# Ranking nanobody variants against a DUF4258 protein

The target is a DUF4258 domain-containing protein from Desulfitobacterium.

Target sequence: MCDLGIEGRCQNPVECEKRRLIFKAQNEKMLELFGHTEFELFKRAFKEKGFDSLKKDPKRTHSADRAYERAISEAEIRSVFKNGDIVEYYQGNGIKKMLLWGFHYLGRKKYRPIHVVLKKEMTESMWEIATVYDPRSQPWLWNKEIYSERICFCKKRFL

Starting nanobody, numbered sequentially along the chain: QVQLVESGGGLVQAGGSLRLSCAASESLSSIYVVGWFRQAPGPEREFVATIHISSGITYYRNSVKGRFTISRDNAKNTVYLQMNNMKPEDTAVYYCAAGALDRDDKYDFKLYWGQGTQVTVSS

Predicted structure:
């Protein structure tokens, strides 16, 4: 069930639950057929070349890079690529996208959840980072404590 | 259009082995991914295994890991599913599916399905 609620963010909980079931079934198929093997291929490239395996977008200027760098470090992103999982996969209109999820250890048995969105055009060989964020910034969208599963489907489209 | 033909199904005793074949009408070099799915009594096809053709990377449903192996033979345009230590719960119609670029829309891919082959595991 959608965990939003009160302040009008979930306008139709019954419809939101229908969308969740449809999305879950379709995303499971996308991950099984495409996503898991794509992430494994990406991880092999990253293990070999590190961040040189990623396409740099010259149009990503200081404002996007500054938010990205200030919020999430390279070490945290590396932890997601090395030890994380793919949780959503999308393709269509000539573009592939993966949502990656992982944790970064903070010490004293504390962990920070991290989301990384990778995208590329189907004709390109290299992925690029589209966005990086801590899912706790919008906790109503994700399963609590883990932040690996989308639970709010009030919007029809993601990523 | 890619055409897929499954073969190798049949009756096997629990603990036995069976090898399924998926022959493609086109070279595997034009195919991104081949997967095996199965359908027991019920409405949904269940994922079994997939292989990324160019890299050889595989992915398996957890319940078949260590028992099933997906592989490819590019010279024969064929993908195989070797099923070992079979259980009655593996009983299903097995389908192969291939993901390839749509000839009319080279920016999207399309899934192509075979007709299926029955596998029955007796206890």
């Amino acid at each position: 069930m959608c965990d939003l609620g009160i302040e009008g963010r979930c306008q139709n909980p019954v419809e939101c639950e229908k969308r969740r079931l449809i999305f879950k079934a379709q995303n499971e198929k996308m991950l099984e057929l495409f996503g898991h093997t794509e992430f494994e291929l990406f991880k092999r490239a990253f293990k070999e070349k590190g961040f040189d395996s990623l396409k740099k977008d010259p149009k990503r200027t200081h404002s996007a890079d500054r938010a990205y760098e200030r919020a999430i470090s390279e070490a945290e992103i590396r932890s997601v690529f090395k030890n994380g999982d793919i949780v959503e996969y999308y393709q269509g209109n000539g573009i592939k996208k993966m949502l990656l999820w992982g944790f970064h250890y903070l010490g004293r048995k504390k962990y920070r959840p991290i989301h990384v969105v990778l995208k590329k055009e189907m004709t390109e060989s290299m992925w690029e980072i589209a966005t990086v964020y801590d899912p706790r910034s919008q906790p109503w969208l994700w399963n609590k404590e883990i932040y690996s599963e989308r639970i709010c489907f009030c919007k029809k489209r993601f990523l | 259009q890619v055409q897929l033909v499954e073969s190798g199904g049949g009756l096997v005793q629990a603990g036995g082995s069976l090898r399924l074949s998926c022959a493609a009408s086109e070279s595997l070099s034009s195919i991104y991914v081949v997967g095996w799915f199965r359908q027991a009594p019920g409405p949904e096809r269940e994922f079994v295994a997939t292989i990324h053709i160019s890299s050889g990377i595989t992915y398996y449903r957890n319940s078949v890991k260590g028992r099933f192996t997906i592989s490819r033979d590019n010279a024969k345009n064929t993908v195989y599913l070797q099923m070992n230590n079979m259980k009655p719960e593996d009983t299903a119609v097995y389908y192969c599916a291939a993901g390839a670029l749509d000839r009319d829309d080279k920016y999207d891919f399309k899934l192509y399905w075979g007709q299926g082959t029955q596998v029955t595991v007796s206890s």

All structures and outcomes here come from computation, and none was measured in an experiment.

## Trial 1: F109Y

With F109Y, in the nanobody's CDR3 loop, computed binding goes up. The phenylalanine rests against the target's F34, Q91 and M122. Tyrosine keeps those partners and adds a backbone hydrogen bond to Q91. Because that bond involves the backbone, the benefit may come from a small shift in how the residue sits. This variant becomes the template, the design on which further substitutions are made.

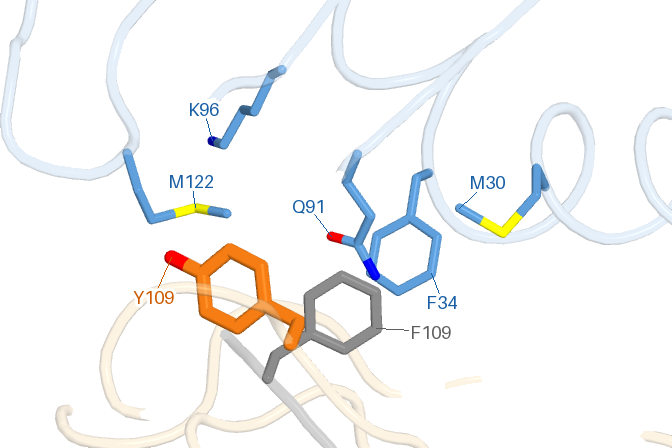
F109Y beside target residues F34, Q91 and M122, with the old side chain in gray, the new one in orange and the target's residues in blue. Each close-up shows one of several predicted models, with close polar atoms joined by dashes; some don't hold up in repeat predictions, and the text doesn't count them.

## Trial 2: V33I/I57N

V33I/I57N changes CDR1 and CDR2 together, and computed binding goes down sharply. In the template, V33 touches the target's hydrophobic L33 and F34, while I57 lies along a target helix at T37, E40, L41 and R44. The variant cannot be placed reliably on the target. Isoleucine may crowd the first site, or polar asparagine may fit the second poorly. The template stays.

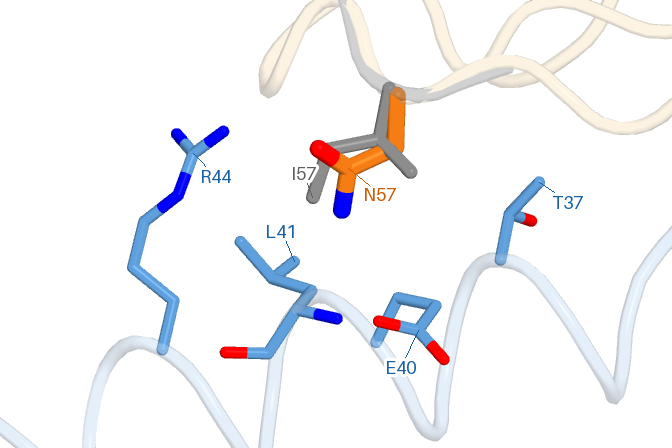
I57N laid onto the template's pose, near target residues T37, E40, L41 and R44.

## Trial 3: Y107F/Y109K

Computed binding goes far down with the CDR3 pair Y107F/Y109K, and neither substitution is kept. The template's Y107 leans on the target's G94, and Y109 sits among the target's F34, Q91 and M122. No dependable structure emerges for the new complex. Trading a broad ring for a flexible, charged lysine seems more disruptive than removing a hydroxyl, although the pair does not separate the two effects.

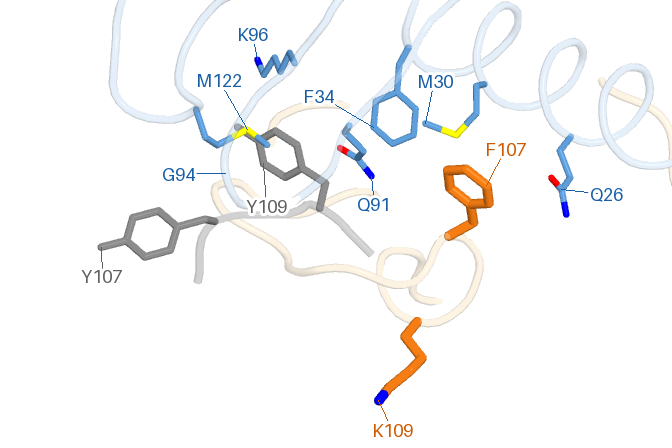
Y107F/Y109K overlaid on the template's pose, with target residues F34, Q91, G94, K96 and M122.

## Trial 4: T50Y/D108H

T50Y/D108H, in CDR2 and CDR3, sends computed binding steeply down. The template's T50 touches the target's L33 and hydrogen-bonds to its backbone. D108 sits against the target's G92 and bonds to the backbone of N93 and G94. Both are short polar side chains close to the target's main chain, where a ring might not fit. The variant's placement is too uncertain to confirm this, and it is set aside.

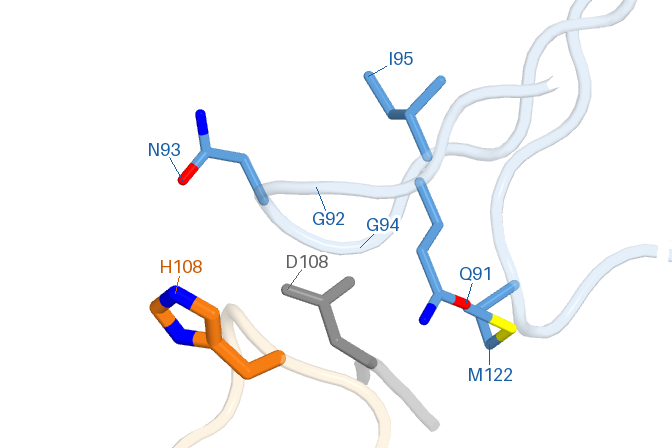
D108H laid onto the template's pose, beside target residues G92, N93 and G94.

## Trial 5: G99P/Y109R

With G99P/Y109R, both in CDR3, computed binding goes down by a wide margin, so the template holds. G99 only grazes the target's F34, whereas Y109 lies against it and also meets Q91 and M122. The prediction finds no convincing arrangement for the variant. Proline could distort the loop, and arginine brings a positive charge to a partly hydrophobic site near the target's K96. Either could be responsible.

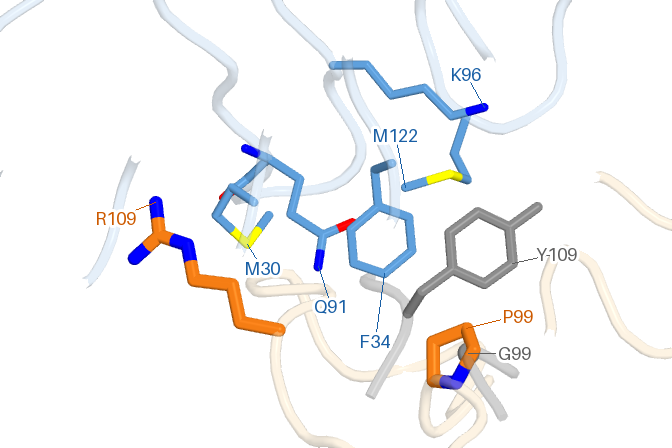
G99P/Y109R overlaid on the template's pose, with target residues F34, Q91, K96 and M122.

## Trial 6: Y107K

Y107K, alone in CDR3, leaves computed binding about the same. The tyrosine contacts the target's G94. Lysine reaches N93 as well and forms a backbone-to-backbone hydrogen bond with G94, while the nanobody's Y109 loses its bond to the target's Q91. The gain and loss may offset each other. Position 107 appears not to need a ring, but the template remains as it is.

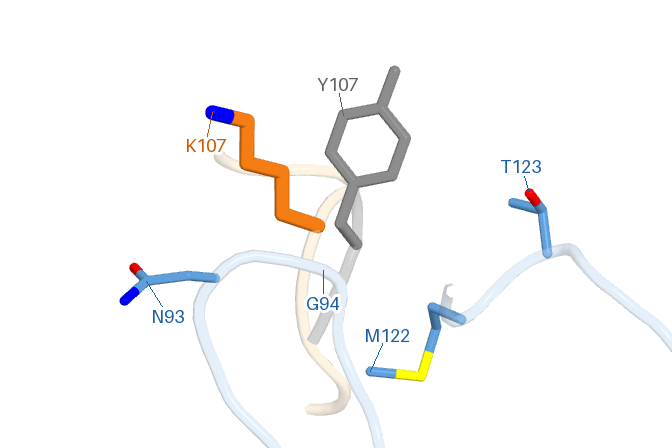
Y107K next to target residues N93, G94, M122 and T123.

## Trial 7: Y107K/D108Q

When the CDR3 neighbors change together in Y107K/D108Q, computed binding goes up. K107 lies against the target's N93 and G94 and pairs its backbone with both. Q108 gives up the aspartate's bonds to that loop and only brushes the target's M122. Elsewhere, the nanobody's T50 loses its bond to the target's L33.

Since Y107K alone makes little difference, the gain depends on D108Q, by itself or in concert with the lysine. Replacing the aspartate may let the two backbones line up more closely. Both substitutions enter the template.

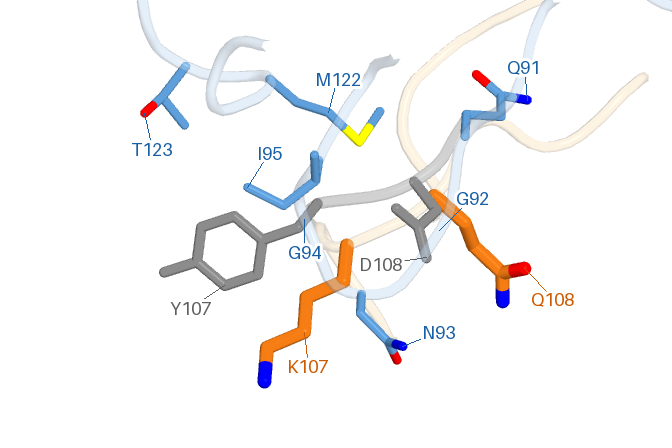
Y107K/D108Q with target residues G92, N93, G94 and M122.

## Trial 8: I57N/K107S

I57N/K107S, in CDR2 and CDR3, takes computed binding a long way down and is not carried forward. The template uses I57 to cover the target's T37, E40, L41 and R44, and K107 to hold the target's N93 and G94. The variant has no trustworthy modelled position. Asparagine at 57 has now featured in two large drops, which suggests that the site prefers a hydrophobic side chain, though each time another substitution came with it.

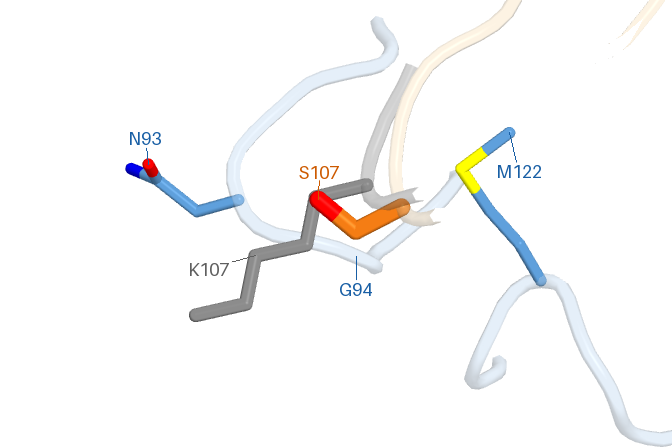
K107S laid onto the template's pose, near target residues N93, G94 and M122.

## Trial 9: I57V

Computed binding holds roughly level with I57V in CDR2. Valine, one carbon smaller, still meets the target's T37, E40 and L41 but no longer reaches R44. The nanobody's nearby S55 picks up a contact with the target's L41. A smaller branched, hydrophobic side chain seems sufficient on this helix, but it offers no clear advantage, and the template keeps isoleucine.

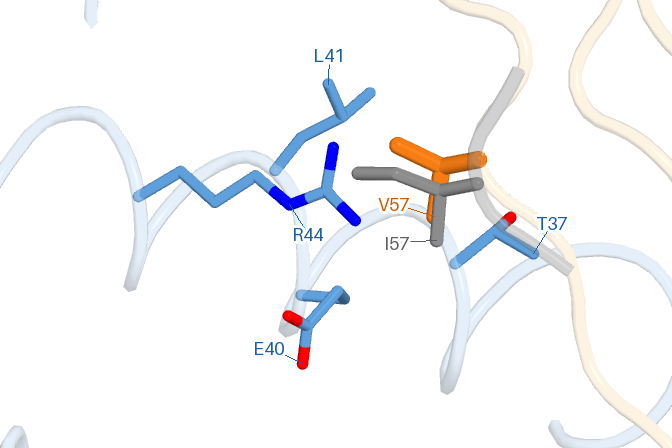
I57V against target residues T37, E40, L41 and R44.

## Trial 10: T50F

The single CDR2 substitution T50F drives computed binding sharply down. In the current template, T50 makes only glancing contact with the target's E32, L33 and T37, yet with phenylalanine the complex can no longer be modelled with confidence. The likely reason is too little room for a ring, which would also fit the T50Y variant in trial 4. Light contact does not necessarily mean spare space. Threonine stays.

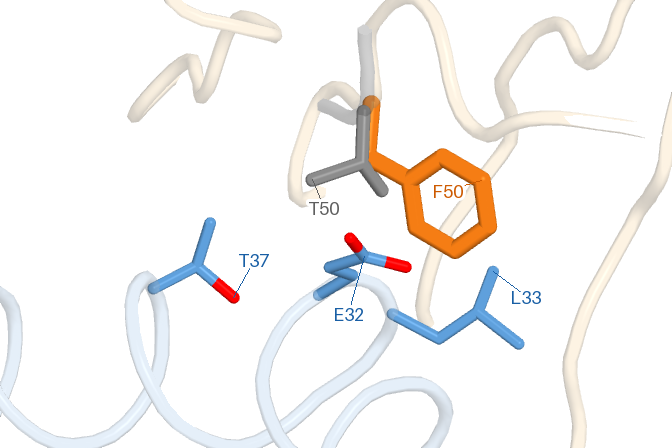
T50F overlaid on the template's pose, with target residues E32, L33 and T37.

## Trial 11: I57F/Y109D

With I57F/Y109D, in CDR2 and CDR3, computed binding goes down heavily. The template's I57 spans the target helix from T37 to R44. Its Y109 nestles among the target's F34, Q91, K96 and M122, here with a hydrogen bond to K96. The new contacts cannot be read reliably. Phenylalanine may be too bulky for the helix site, and short, charged aspartate is unlikely to replace the tyrosine's packing, even with a lysine nearby. Neither is kept.

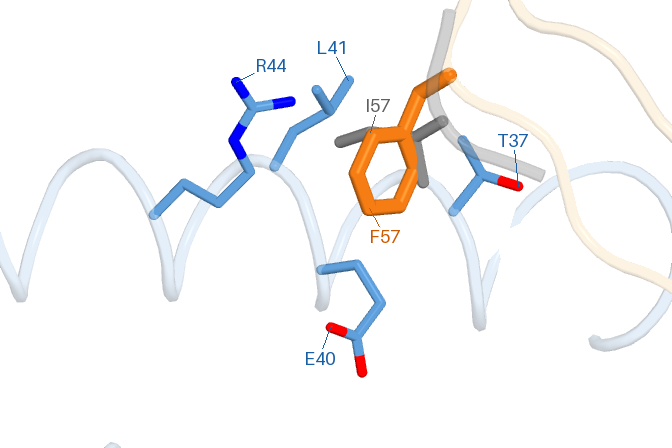
I57F with target residues T37, E40, L41 and R44.

## Trial 12: Q108N/L111I

Q108N/L111I makes two conservative changes in CDR3, and computed binding goes up. Where Q108 only skims the target's M122, the shorter asparagine hydrogen-bonds to the backbone of the target's N93. Isoleucine at 111 keeps the leucine's contact with the target's L33 and adds F34.

Other contacts shift too. The nanobody's V33 gains packing against the target's L33, and T50 regains its bond to that residue's backbone. Meanwhile, framework residue F37 loses contact with L33, and the nanobody's Y59 loses a hydrogen bond to the target's H36. Fuller coverage of the hydrophobic patch and the new loop bond could each contribute. The pair joins the template.

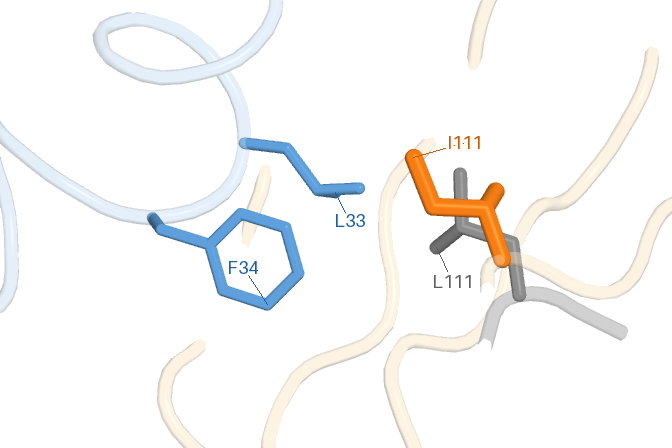
L111I beside target residues L33 and F34.

## Trial 13: H52R/K106P

Computed binding goes far down with H52R/K106P, in CDR2 and CDR3, and the nanobody sits differently on the target. H52 rests on the target's T37, while arginine hydrogen-bonds to T37 and lies against H36. Position 106 has no stable target contact as either lysine or proline. The local contacts do not explain the drop, though the long arginine or a stiffened CDR3 could have shifted the pose. The template is unchanged.

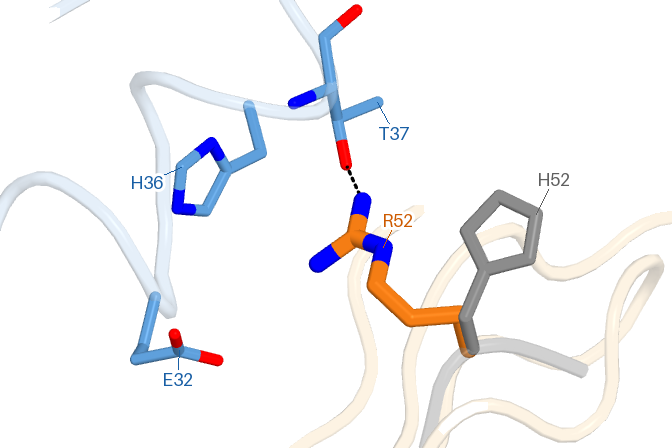
H52R near target residues E32, H36 and T37, with the old binder laid onto the new pose.

## Trial 14: I57V

On the updated template, I57V again leaves computed binding essentially unchanged. This time the CDR2 valine keeps all of isoleucine's target partners, T37, E40, L41 and R44, although the nanobody's N108 loses its bond to the target's N93 backbone. Similar outcomes in two backgrounds suggest that the side chains are nearly interchangeable here. Isoleucine is retained.

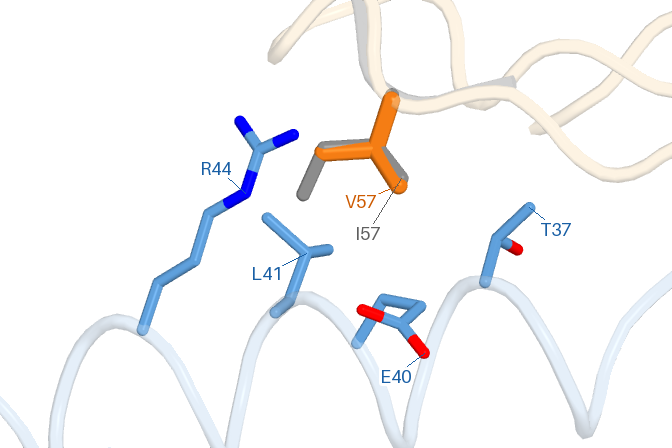
I57V alongside target residues T37, E40, L41 and R44.

## Trial 15: T50S/S55N

The CDR2 pair T50S/S55N brings computed binding steeply down and is dropped. Serine loses threonine's packing and hydrogen bond with the target's L33, leaving only faint contact with E32 and T37. N55 meets the target's L41 more fully than serine did, but the nanobody's H52 comes off the target's T37. Threonine's methyl group may help seat this part of the nanobody, though an effect of S55N cannot be excluded.

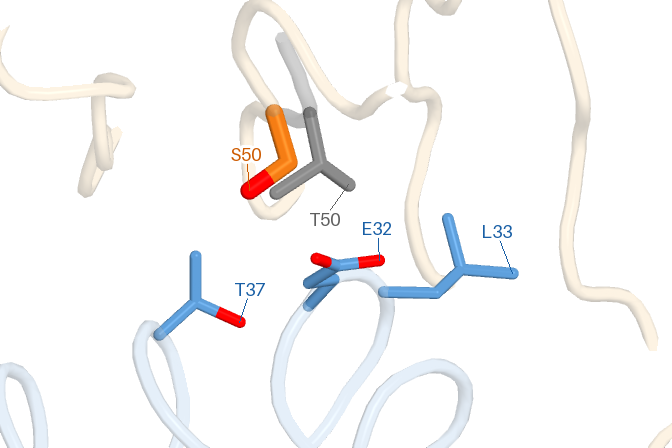
T50S with target residues E32, L33 and T37.

## Trial 16: G35L/Y59S

With G35L/Y59S, in CDR1 and CDR2, computed binding goes down greatly. The template's G35 just reaches the target's L33, and Y59 lies against the target's H36. Where the variant would sit is uncertain. Leucine adds bulk where there was no side chain, and serine removes the ring that meets H36, so crowding and lost packing are both plausible. The template stands.

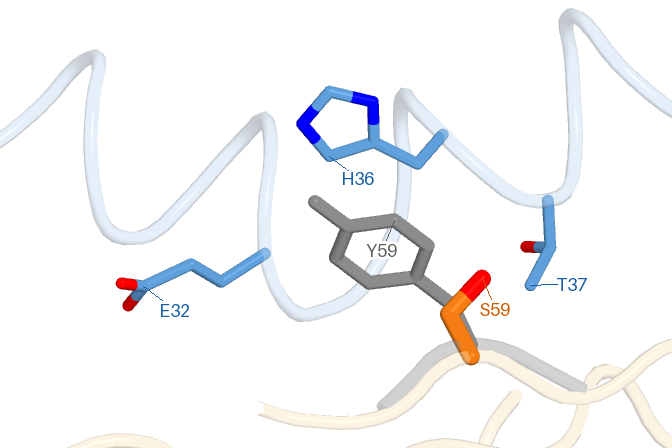
Y59S laid onto the template's pose, near target residues E32, H36 and T37.

## Trial 17: Y32T

Computed binding barely moves with Y32T in CDR1. The tyrosine contacts the target's F34 and K96 and hydrogen-bonds to E38 and K96, whereas threonine makes no lasting contact at all. The contacts do not explain why this costs so little, a reminder that a modelled interaction need not be an important one. The template keeps Y32.

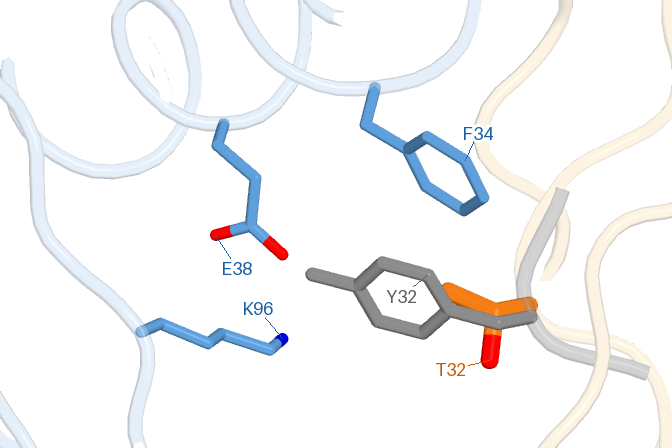
Y32T beside target residues F34, E38 and K96.

## The final design

The best-ranked variant is the one from trial 12. It differs from the start by Y107K/D108N/F109Y/L111I, its computed binding is far higher, and its interface is predicted with confidence.

Final sequence: QVQLVESGGGLVQAGGSLRLSCAASESLSSIYVVGWFRQAPGPEREFVATIHISSGITYYRNSVKGRFTISRDNAKNTVYLQMNNMKPEDTAVYYCAAGALDRDDKKNYKIYWGQGTQVTVSS

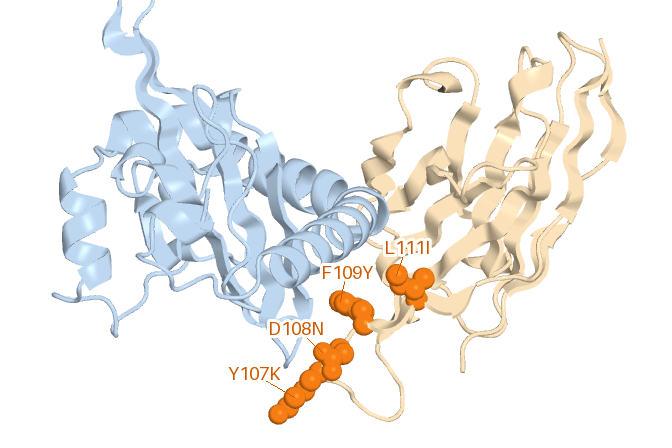
The whole final complex, with the target in pale blue, the binder in pale orange and the side chains that differ from the start as orange spheres.

## What this target wants from a binder

The predictions favor hydrophobic cover for the target's L33 and F34, supplied by the nanobody's V33 and I111 and an aromatic ring at 109. Tyrosine ranks above phenylalanine there, and it also reaches the target's Q91, K96 and M122.

Along the target helix, they favor threonine at nanobody position 50, close to the backbone of the target's L33, and a branched hydrophobic residue, isoleucine or valine, at 57. The nanobody's F47, H52 and Y59 complete this face against the target's E32, T37 and H36, respectively. At the target's N93 and G94, the favored arrangement relies on backbone hydrogen bonds, with lysine at nanobody position 107 next to a neutral amide at 108. Position 32 accepts threonine about as well as tyrosine.

The clearest thing to avoid is a ring at position 50. Large predicted losses also accompany a charge at 109, asparagine or phenylalanine at 57, serine at 50 or 59, leucine at 35, arginine at 52, and proline at 99 or 106. Each of those came with a second substitution, so its individual cost remains uncertain.